# Substitutions in a minibinder against a YchJ-like protein

The target was a YchJ-like middle NTF2-like domain-containing protein from the PVC group.

Target sequence: MNSERCPCGSGESYSACCGRFISGAEKAQTAEQLMRSRYSAYVKKDVDYLVRTTLPKSRTPDLAQNITEWMNAAEWIRLLIIRAEETTVDFVAQYRLNGSEQQHREHSVFKKENGEWFYVGEA

Starting binder sequence: QQQQQDDDEDDEQIRKLKKLLKAFMKRQKRIMKYYKKEENDGGGGDDHYVAKQLIMKRHMKFILILMRQIQEVRLRKKLRKLKKQQQ

Folding the sequences together gives this model.
Amino acid sequence: MNSERCPCGSGESYSACCGRFISGAEKAQTAEQLMRSRYSAYVKKDVDYLVRTTLPKSRTPDLAQNITEWMNAAEWIRLLIIRAEETTVDFVAQYRLNGSEQQHREHSVFKKENGEWFYVGEA
Amino acid sequence: QQQQQDDDEDDEQIRKLKKLLKAFMKRQKRIMKYYKKEENDGGGGDDHYVAKQLIMKRHMKFILILMRQIQEVRLRKKLRKLKKQQQ
Repeated sequence: MNSERCPCGSGESYSACCGRFISGAEKAQTAEQLMRSRYSAYVKKDVDYLVRTTLPKSRTPDLAQNITEWMNAAEWIRLLIIRAEETTVDFVAQYRLNGSEQQHREHSVFKKENGEWFYVGEA
Repeated sequence: QQQQQDDDEDDEQIRKLKKLLKAFMKRQKRIMKYYKKEENDGGGGDDHYVAKQLIMKRHMKFILILMRQIQEVRLRKKLRKLKKQQQ
């Protein structure tokens, strides 16, 4: 049993929260669940999860390398969900880039295809 | 001496950020070519257009963040130099 708190800030343990989706034991059922799990994957440096949860048409060349380089350069501090709707999540991520603290606000767009949720891009 | 160590660290940070910036700018061109090829191959539906707009915007945002960070480090060096000149 993993008692580590989930990086997404839900207050639950990782194994009871985003770990379910990242391990593949369950699939995210909402855009918010997917968004939280993708944030946790950035923290855990799980590039494969981020690629396979990206909508196929959004999987541009070098996607995995872009993700890898960004996650190695940025240290994620905290996630704040501002609003979660059916297909979008509005959030702020606090992170450190080369020692300097920054905030990233994103209106992420998600799409459900064949019963699975995928990240599309930023609105 | 402490200022020299700080300057060397800032120079290394700028070097790392510039390398990352150059890589992301080069990959932006590859992303544009990818979506142009998709359009030529008959992949120009609504999902293609939405993905293109959202991904290009996100990639440009990362480029702008990197540029801002480089400028912030350069400003930090400049302010440290000005503070030394006042002493």

Nothing was measured in a laboratory: all structures and effects on binding were predicted by a model.

## Round 1

The binder received four substitutions: alanine 23 to lysine, tyrosine 34 to phenylalanine, alanine 51 to isoleucine and phenylalanine 62 to arginine. In its first helix, Ala23 had grazed target Glu69, and Tyr34 had rested on target Thr60 and Pro61. In its second, Ala51 had lain against target Lys57, and Phe62 against target Trp70.

The combination was predicted to be beneficial and became the parent sequence, the basis for further substitutions. Lys23 formed a salt bridge with target Glu69, Arg62 added a hydrogen bond to target Tyr42 while staying against Trp70, and Phe34 and Ile51 kept their predecessors' partners. Elsewhere, binder Asp47 paired with target Lys57, and binder Leu54 made a backbone-to-backbone hydrogen bond with target Glu122. The added polar contacts may explain the gain, but no single substitution could be credited.

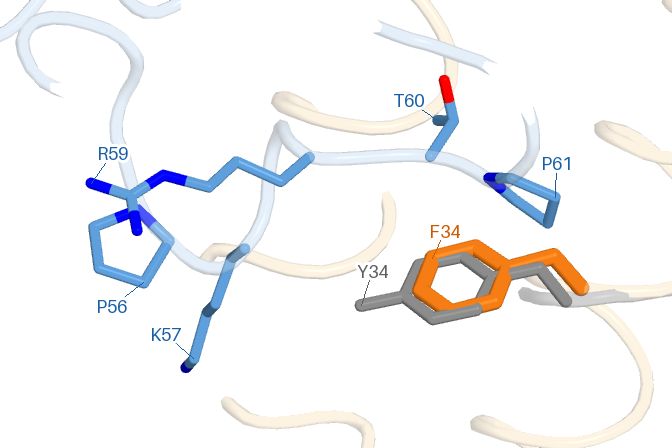
Tyrosine 34 to phenylalanine near target Lys57, Thr60 and Pro61, with the old side chain gray, the new one orange and target residues blue. The close-ups each come from a single predicted structure, whose polar contacts are dashed; the text goes by what most predictions agree on, which may be fewer bonds.

## Round 2

In the binder's second helix, the substitution was arginine 58 to serine. The arginine had leaned against target Tyr119.

Predicted binding was about the same, and the parent sequence was retained. Ser58 only brushed target Tyr119 and Glu122, and the hydrogen bonds from binder Leu54 and Arg62 to the target disappeared. The long, charged side chain was apparently dispensable.

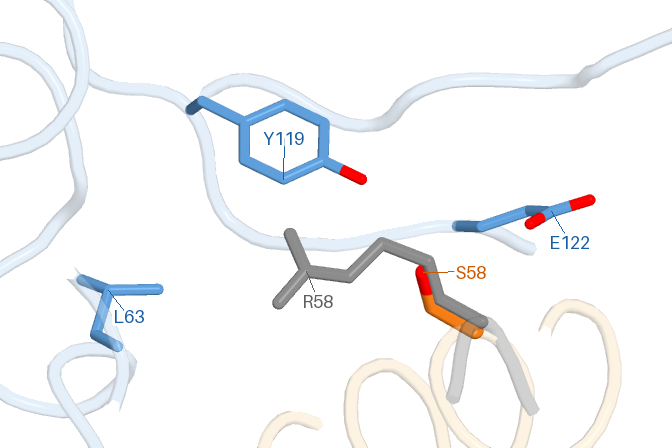
Arginine 58 to serine, with target Leu63, Tyr119 and Glu122.

## Round 3

This round changed leucine 20 to tyrosine in the binder's first helix, where the leucine had made only glancing contact with target Glu69 and Ala73.

The calculation strongly disfavored the substitution, and it was dropped. The variant could not be placed reliably on the target, so there were no new contacts to interpret. One possibility is that the site suited leucine's size and nonpolar character better than a bulky ring bearing a hydroxyl.

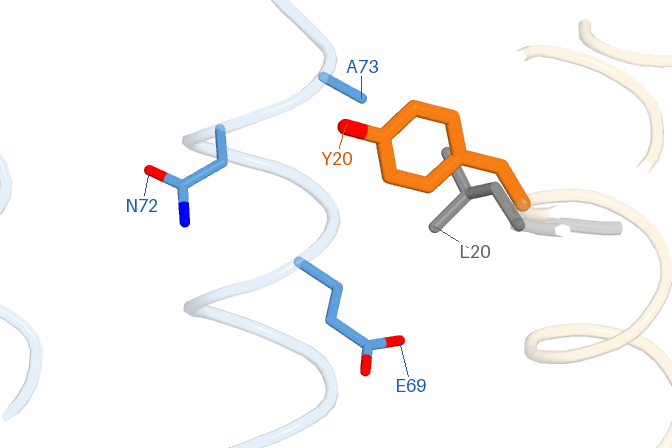
Leucine 20 to tyrosine, with target Glu69, Asn72 and Ala73.

## Round 4

Four binder substitutions came together: lysine 16 to histidine, arginine 27 to tyrosine, leucine 54 to asparagine and lysine 61 to tyrosine. In the first helix, Lys16 had skimmed target Asn98, while Arg27 had touched target Asp62, hydrogen-bonded to Asn66 and paired with Glu69. In the second, Leu54 had covered target Val109 and Val120 through Ala123, while Lys61 had engaged target His104, the Arg105 backbone and the charge of Glu122.

Predicted affinity was lower, so none was kept. The binder shifted on the target. His16 hydrogen-bonded to target Asn98, and Asn54 to the target backbone at Glu122 and Ala123, but most of the leucine's packing was gone. Tyr27 lost the salt bridge, and Tyr61 found no stable partner. These losses probably outweighed the new bonds, although their shares could not be separated.

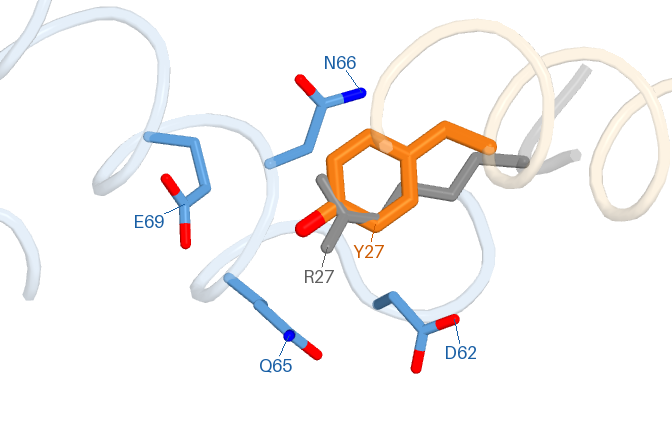
Arginine 27 to tyrosine, with target Asp62, Gln65, Asn66 and Glu69.

## Round 5

The substitution leucine 64 to arginine altered a residue of the binder's second helix that had no persistent contact with the target.

It was predicted to be neutral and was not adopted. Arg64 likewise found no lasting partner, which probably explains why exchanging a hydrophobic side chain for a charged one mattered so little.

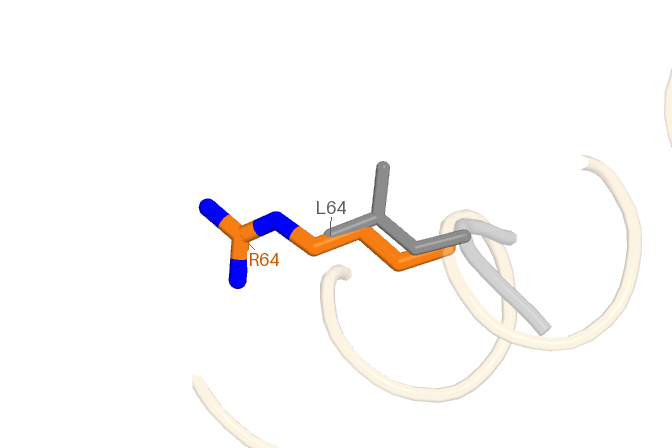
Leucine 64 to arginine, with no target residue near enough to be drawn.

## Round 6

The binder's first helix was changed from arginine 30 to leucine. Arg30 had lain against target Asp62 and formed a salt bridge with it.

Predicted binding was much weaker, and the parent sequence stood. Leu30 scarcely reached the aspartate, and binder Tyr35 lost its packing against target Thr60. The likely cause was the missing charge pair, since a shorter, nonpolar side chain offers a carboxylate little.

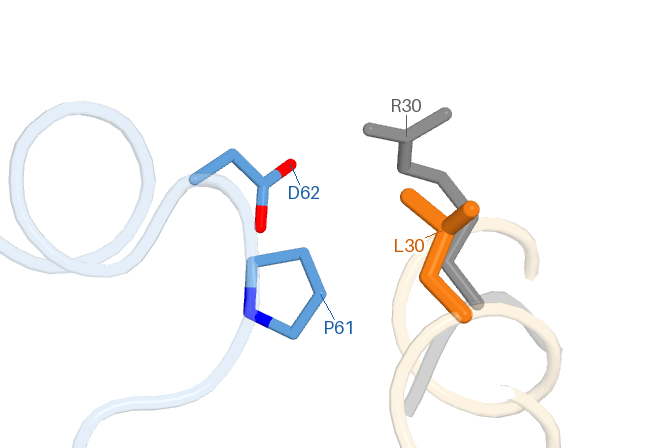
Arginine 30 to leucine, with target Pro61 and Asp62.

## Round 7

Here the substitution was leucine 54 to isoleucine, in the binder's second helix. Leu54 had nestled against target Val109, Val120, Gly121, Glu122 and Ala123, with a backbone hydrogen bond to Glu122.

The change was predicted to be strongly deleterious and was discarded. Ile54 retained target Val120 through Glu122 but lost Val109, Ala123 and the backbone bond. Binder Tyr35, Asp47 and Arg62 also lost polar contacts. Isoleucine is as large as leucine but branches closer to the backbone, so this site appeared to depend on shape as well as hydrophobicity.

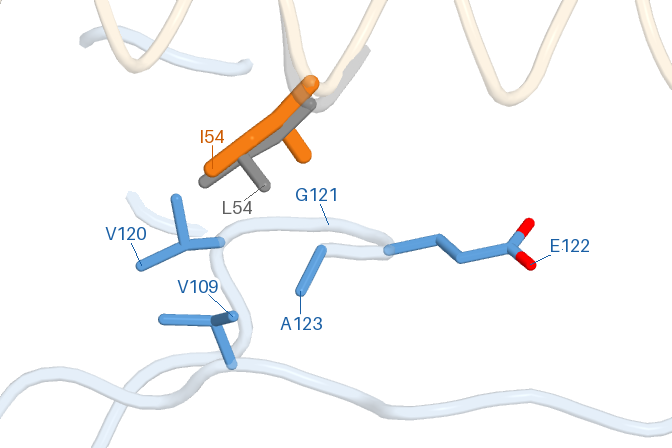
Leucine 54 to isoleucine, with target Val109 and Val120 through Ala123.

## Round 8

This binder variant combined leucine 20 to lysine, lysine 23 to glutamine, phenylalanine 24 to isoleucine and leucine 54 to tyrosine. Along the first helix, Leu20 had grazed target Glu69 and Ala73, Lys23 had paired with that glutamate, and Phe24 had rested on target Asn66 and Trp70. Leu54 had occupied the patch around target Val109 and Val120.

The set was expected to hurt binding severely and was not carried forward. No dependable binding arrangement emerged. Positions 20 and 54 had each been sensitive alone, making them plausible causes, but the other substitutions could have contributed.

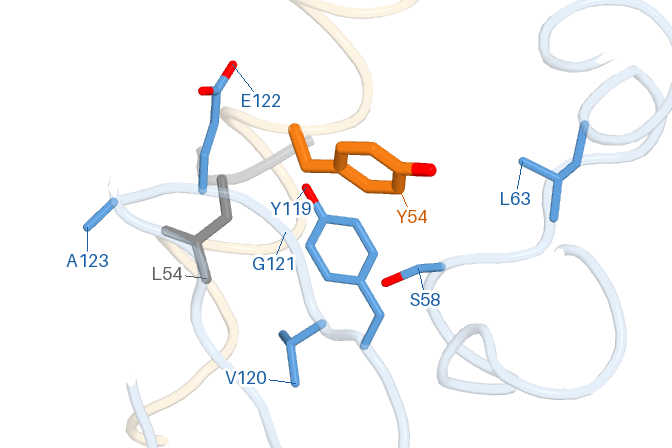
Leucine 54 to tyrosine, with target Ser58, Leu63 and Tyr119 through Ala123.

## Round 9

The substitution lysine 61 to histidine fell in the binder's second helix. The lysine had touched target His104, hydrogen-bonded to the Arg105 backbone and formed a salt bridge with Glu122.

Predicted affinity hardly moved, leaving the parent sequence in place. His61 lay against target His104 and Glu122 and hydrogen-bonded to both, which plausibly compensated for the lost salt bridge.

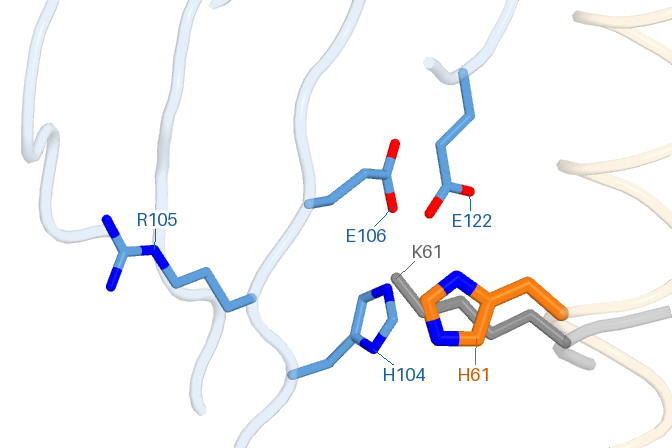
Lysine 61 to histidine, with target His104, Arg105, Glu106 and Glu122.

## Round 10

This round changed arginine 30 to tyrosine, replacing the binder's first-helix salt-bridge partner for target Asp62.

The variant was heavily disfavored by the calculation and was set aside. Tyr30 lay against target Pro61 and Asp62, and binder Arg27 picked up a salt bridge to that aspartate, while binder Tyr35 and Ile65 lost packing contacts. Together with the leucine result, this suggested that position 30 itself needed a positive charge, or arginine in particular.

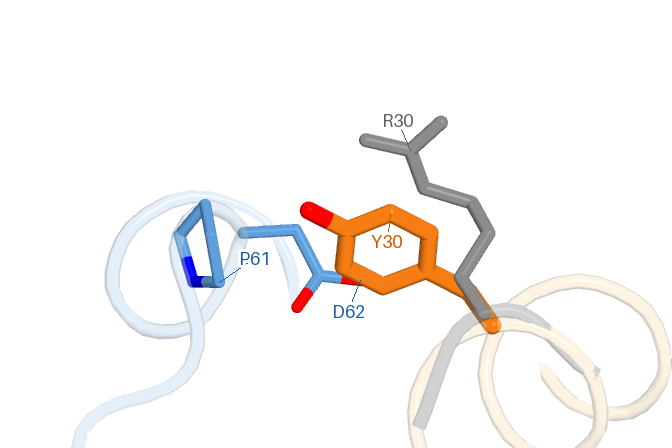
Arginine 30 to tyrosine, with target Pro61 and Asp62.

## Round 11

In the binder's second helix, glutamine 69 to alanine shortened a side chain that had rested on target Leu97.

Predicted binding was stronger, and this variant became the parent sequence. Ala69 only lightly touched target Leu97, Ser100 and Gln102. Binder Ile65 gained contact with target Gln102, and binder Arg58 with target Glu122, while binder Lys61 traded its contact with target His104 for a salt bridge to Glu106. A small, helix-favoring residue may have let its neighbors settle more comfortably against the target's strands.

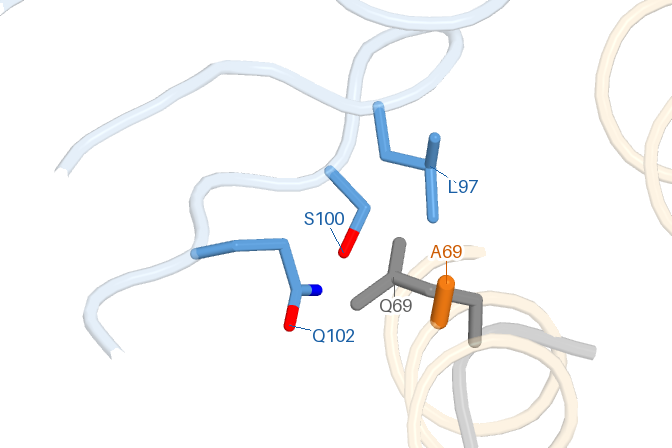
Glutamine 69 to alanine, with target Leu97, Ser100 and Gln102.

## Round 12

The binder took four substitutions: leucine 20 to aspartate, tyrosine 35 to aspartate, leucine 54 to phenylalanine and arginine 62 to leucine. Leu20 had brushed target Glu69 and Ala73, and Tyr35 had touched target Thr60 and hydrogen-bonded to the Lys57 backbone. Leu54 had covered target Val109 and Val120 through Ala123, and Arg62 had engaged target Tyr42 and Trp70.

Predicted affinity was far lower, and the parent sequence was kept. The model gave no trustworthy placement, so the cause remained uncertain. Asp20 might have repelled target Glu69, or Phe54 might have fitted the leucine's site poorly.

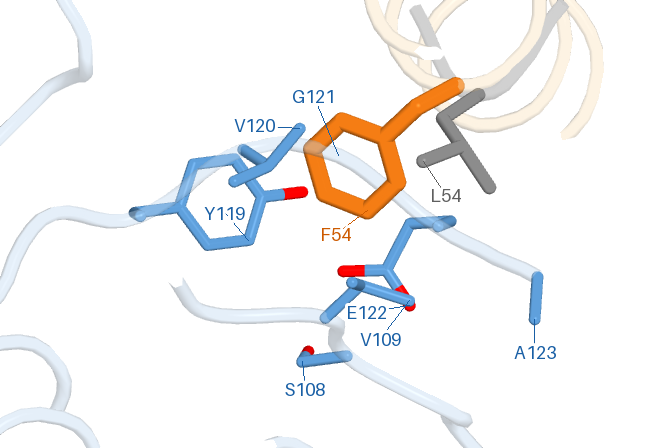
Leucine 54 to phenylalanine, with the variant overlaid on the earlier design's pose beside target Ser108, Val109 and Tyr119 through Ala123.

## Round 13

The substitution was valine 73 to glutamine, in the binder's second helix, where the valine had just reached target Ser100.

The calculation showed no clear preference, and valine stayed. Gln73 hydrogen-bonded to the backbone of target Asn98. Such a bond may bring little net gain because both partners must give up bonds to water.

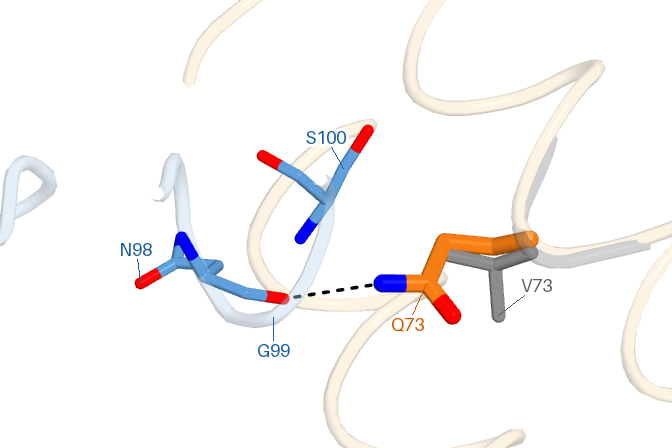
Valine 73 to glutamine, with target Asn98, Gly99 and Ser100.

## Round 14

This round changed aspartate 47 to tyrosine in the binder's second helix. The aspartate had formed salt bridges with target Lys57 and Lys111.

The predicted effect was neutral, so the substitution was not kept. Tyr47 lay against both lysines and hydrogen-bonded to target Lys111 and Glu113. Packing and hydrogen bonding seemed able to stand in for charge pairing here, unlike at binder position 30.

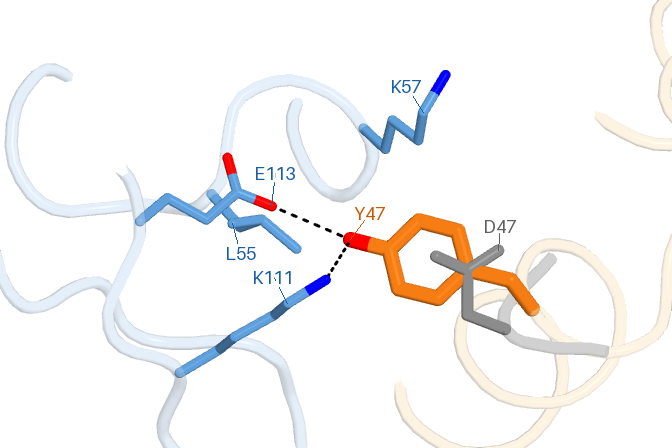
Aspartate 47 to tyrosine, with target Leu55, Lys57, Lys111 and Glu113.

## Round 15

Glutamate 72 to serine replaced a residue of the binder's second helix that had hydrogen-bonded to target Ser100.

It was expected neither to help nor to hurt, and the parent sequence remained. The shorter Ser72 made only marginal contact with target Ser100, suggesting that the original bond had contributed little.

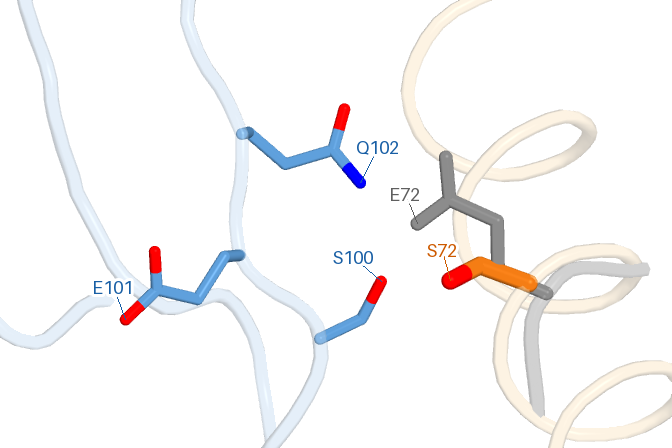
Glutamate 72 to serine, with target Ser100, Glu101 and Gln102.

## Round 16

The binder's second helix was changed from isoleucine 55 to valine. Ile55 had sat against target Ser58.

The calculation favored the substitution, which entered the parent sequence. Val55 kept the same partner, binder Ile51 gained contact with target Val120, and binder Arg76 lost a hydrogen bond to the target's Gly99 backbone. Removing one carbon may have eased the local fit. The contacts did not settle this, since the same Ile51 contact had also appeared in disfavored variants.

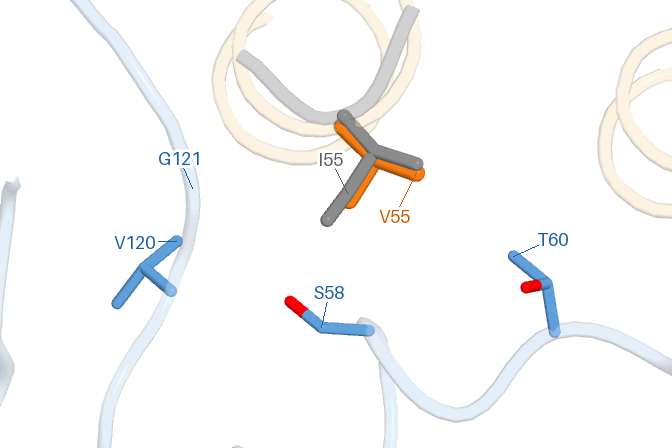
Isoleucine 55 to valine, with target Ser58, Thr60, Val120 and Gly121.

## Round 17

Phenylalanine 34 to tyrosine restored a starting residue in the binder's first helix. The phenylalanine had rested on target Thr60 and Pro61.

Predicted binding was essentially unchanged, and Phe34 was retained. Tyr34 touched the same residues, so the hydroxyl appeared unimportant. The gain in round 1 therefore probably came from among the other three substitutions.

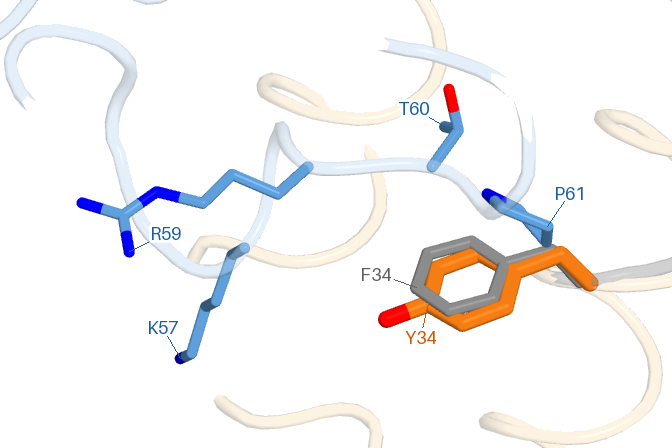
Phenylalanine 34 to tyrosine, with target Lys57, Arg59, Thr60 and Pro61.

## Round 18

The substitution glutamate 72 to glutamine removed a charge from the binder's second helix, where Glu72 had hydrogen-bonded to target Ser100.

It was predicted to be neutral and was not taken up. Gln72 hydrogen-bonded to target Ser100 and Gln102, and binder Arg76 regained its bond to target Gly99. As with serine, neither charge nor hydrogen bonding seemed to count for much at this position.

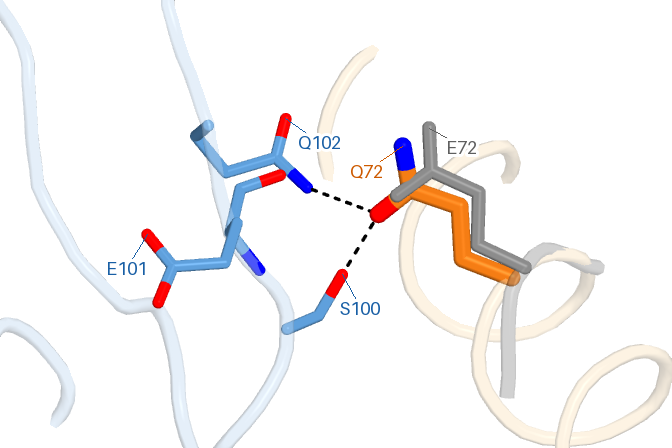
Glutamate 72 to glutamine, with target Ser100, Glu101 and Gln102.

## Round 19

Valine 73 to glutamine was tried on the parent sequence that now carried Val55. Binder Val73 had still only skimmed target Ser100.

Predicted affinity stayed about level, and valine was kept. This time Gln73 hydrogen-bonded to the backbone of target Gly99, again suggesting that an extra bond to this loop offered little.

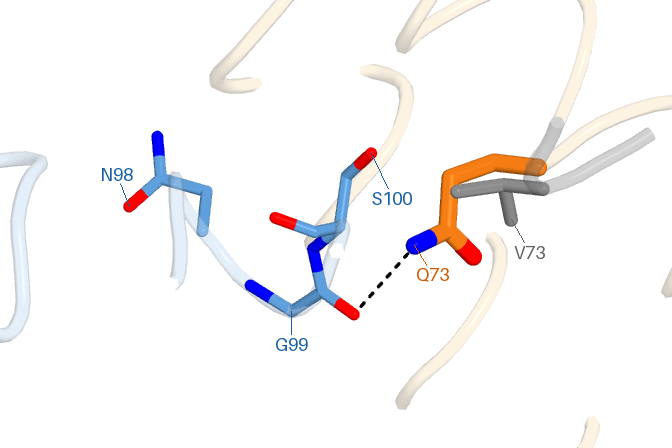
Valine 73 to glutamine, beside target Asn98, Gly99 and Ser100.

## The resulting design and what the target wanted

The best design was the parent sequence established in round 16, with predicted binding much stronger than that of the starting binder. It carried alanine 23 to lysine, tyrosine 34 to phenylalanine, alanine 51 to isoleucine, isoleucine 55 to valine, phenylalanine 62 to arginine and glutamine 69 to alanine.

Final binder sequence: QQQQQDDDEDDEQIRKLKKLLKKFMKRQKRIMKFYKKEENDGGGGDDHYVIKQLVMKRHMKRILILMRAIQEVRLRKKLRKLKKQQQ

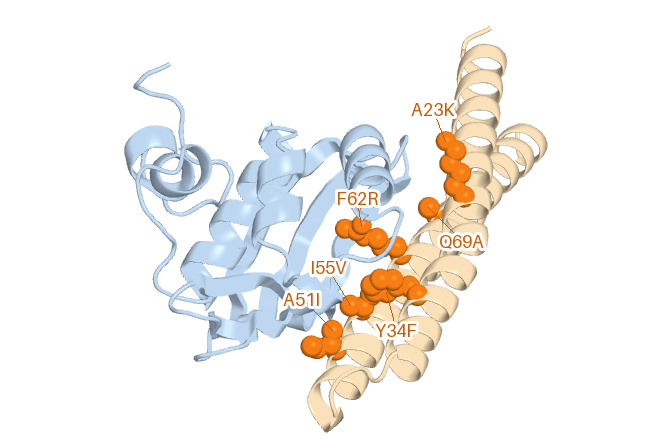
The whole final complex, with the target pale blue, the binder pale orange and side chains that differ from the start as orange spheres.

Both binder helices carried the confidently modelled interface. In the first, the predictions favored arginine at position 30, facing target Asp62, and leucine at position 20, despite its light contacts. Either phenylalanine or tyrosine served at position 34. Binder Lys23 and Arg27 paired with target Glu69, while binder Phe24 joined Arg62, Ile65 and Leu66 of the second helix around target Trp70, although none of these was tested alone.

In the second helix, the predictions favored leucine at position 54, against target Val109 and Val120 through Ala123, together with the smaller valine at 55 and alanine at 69. Binder positions 47, 58, 61, 64, 72 and 73 tolerated the single substitutions tried, without clear gain. The changes the predictions most clearly argued against were putting an uncharged residue in place of binder Arg30, a bulky ring in place of Leu20, or even so similar a side chain as isoleucine in place of Leu54.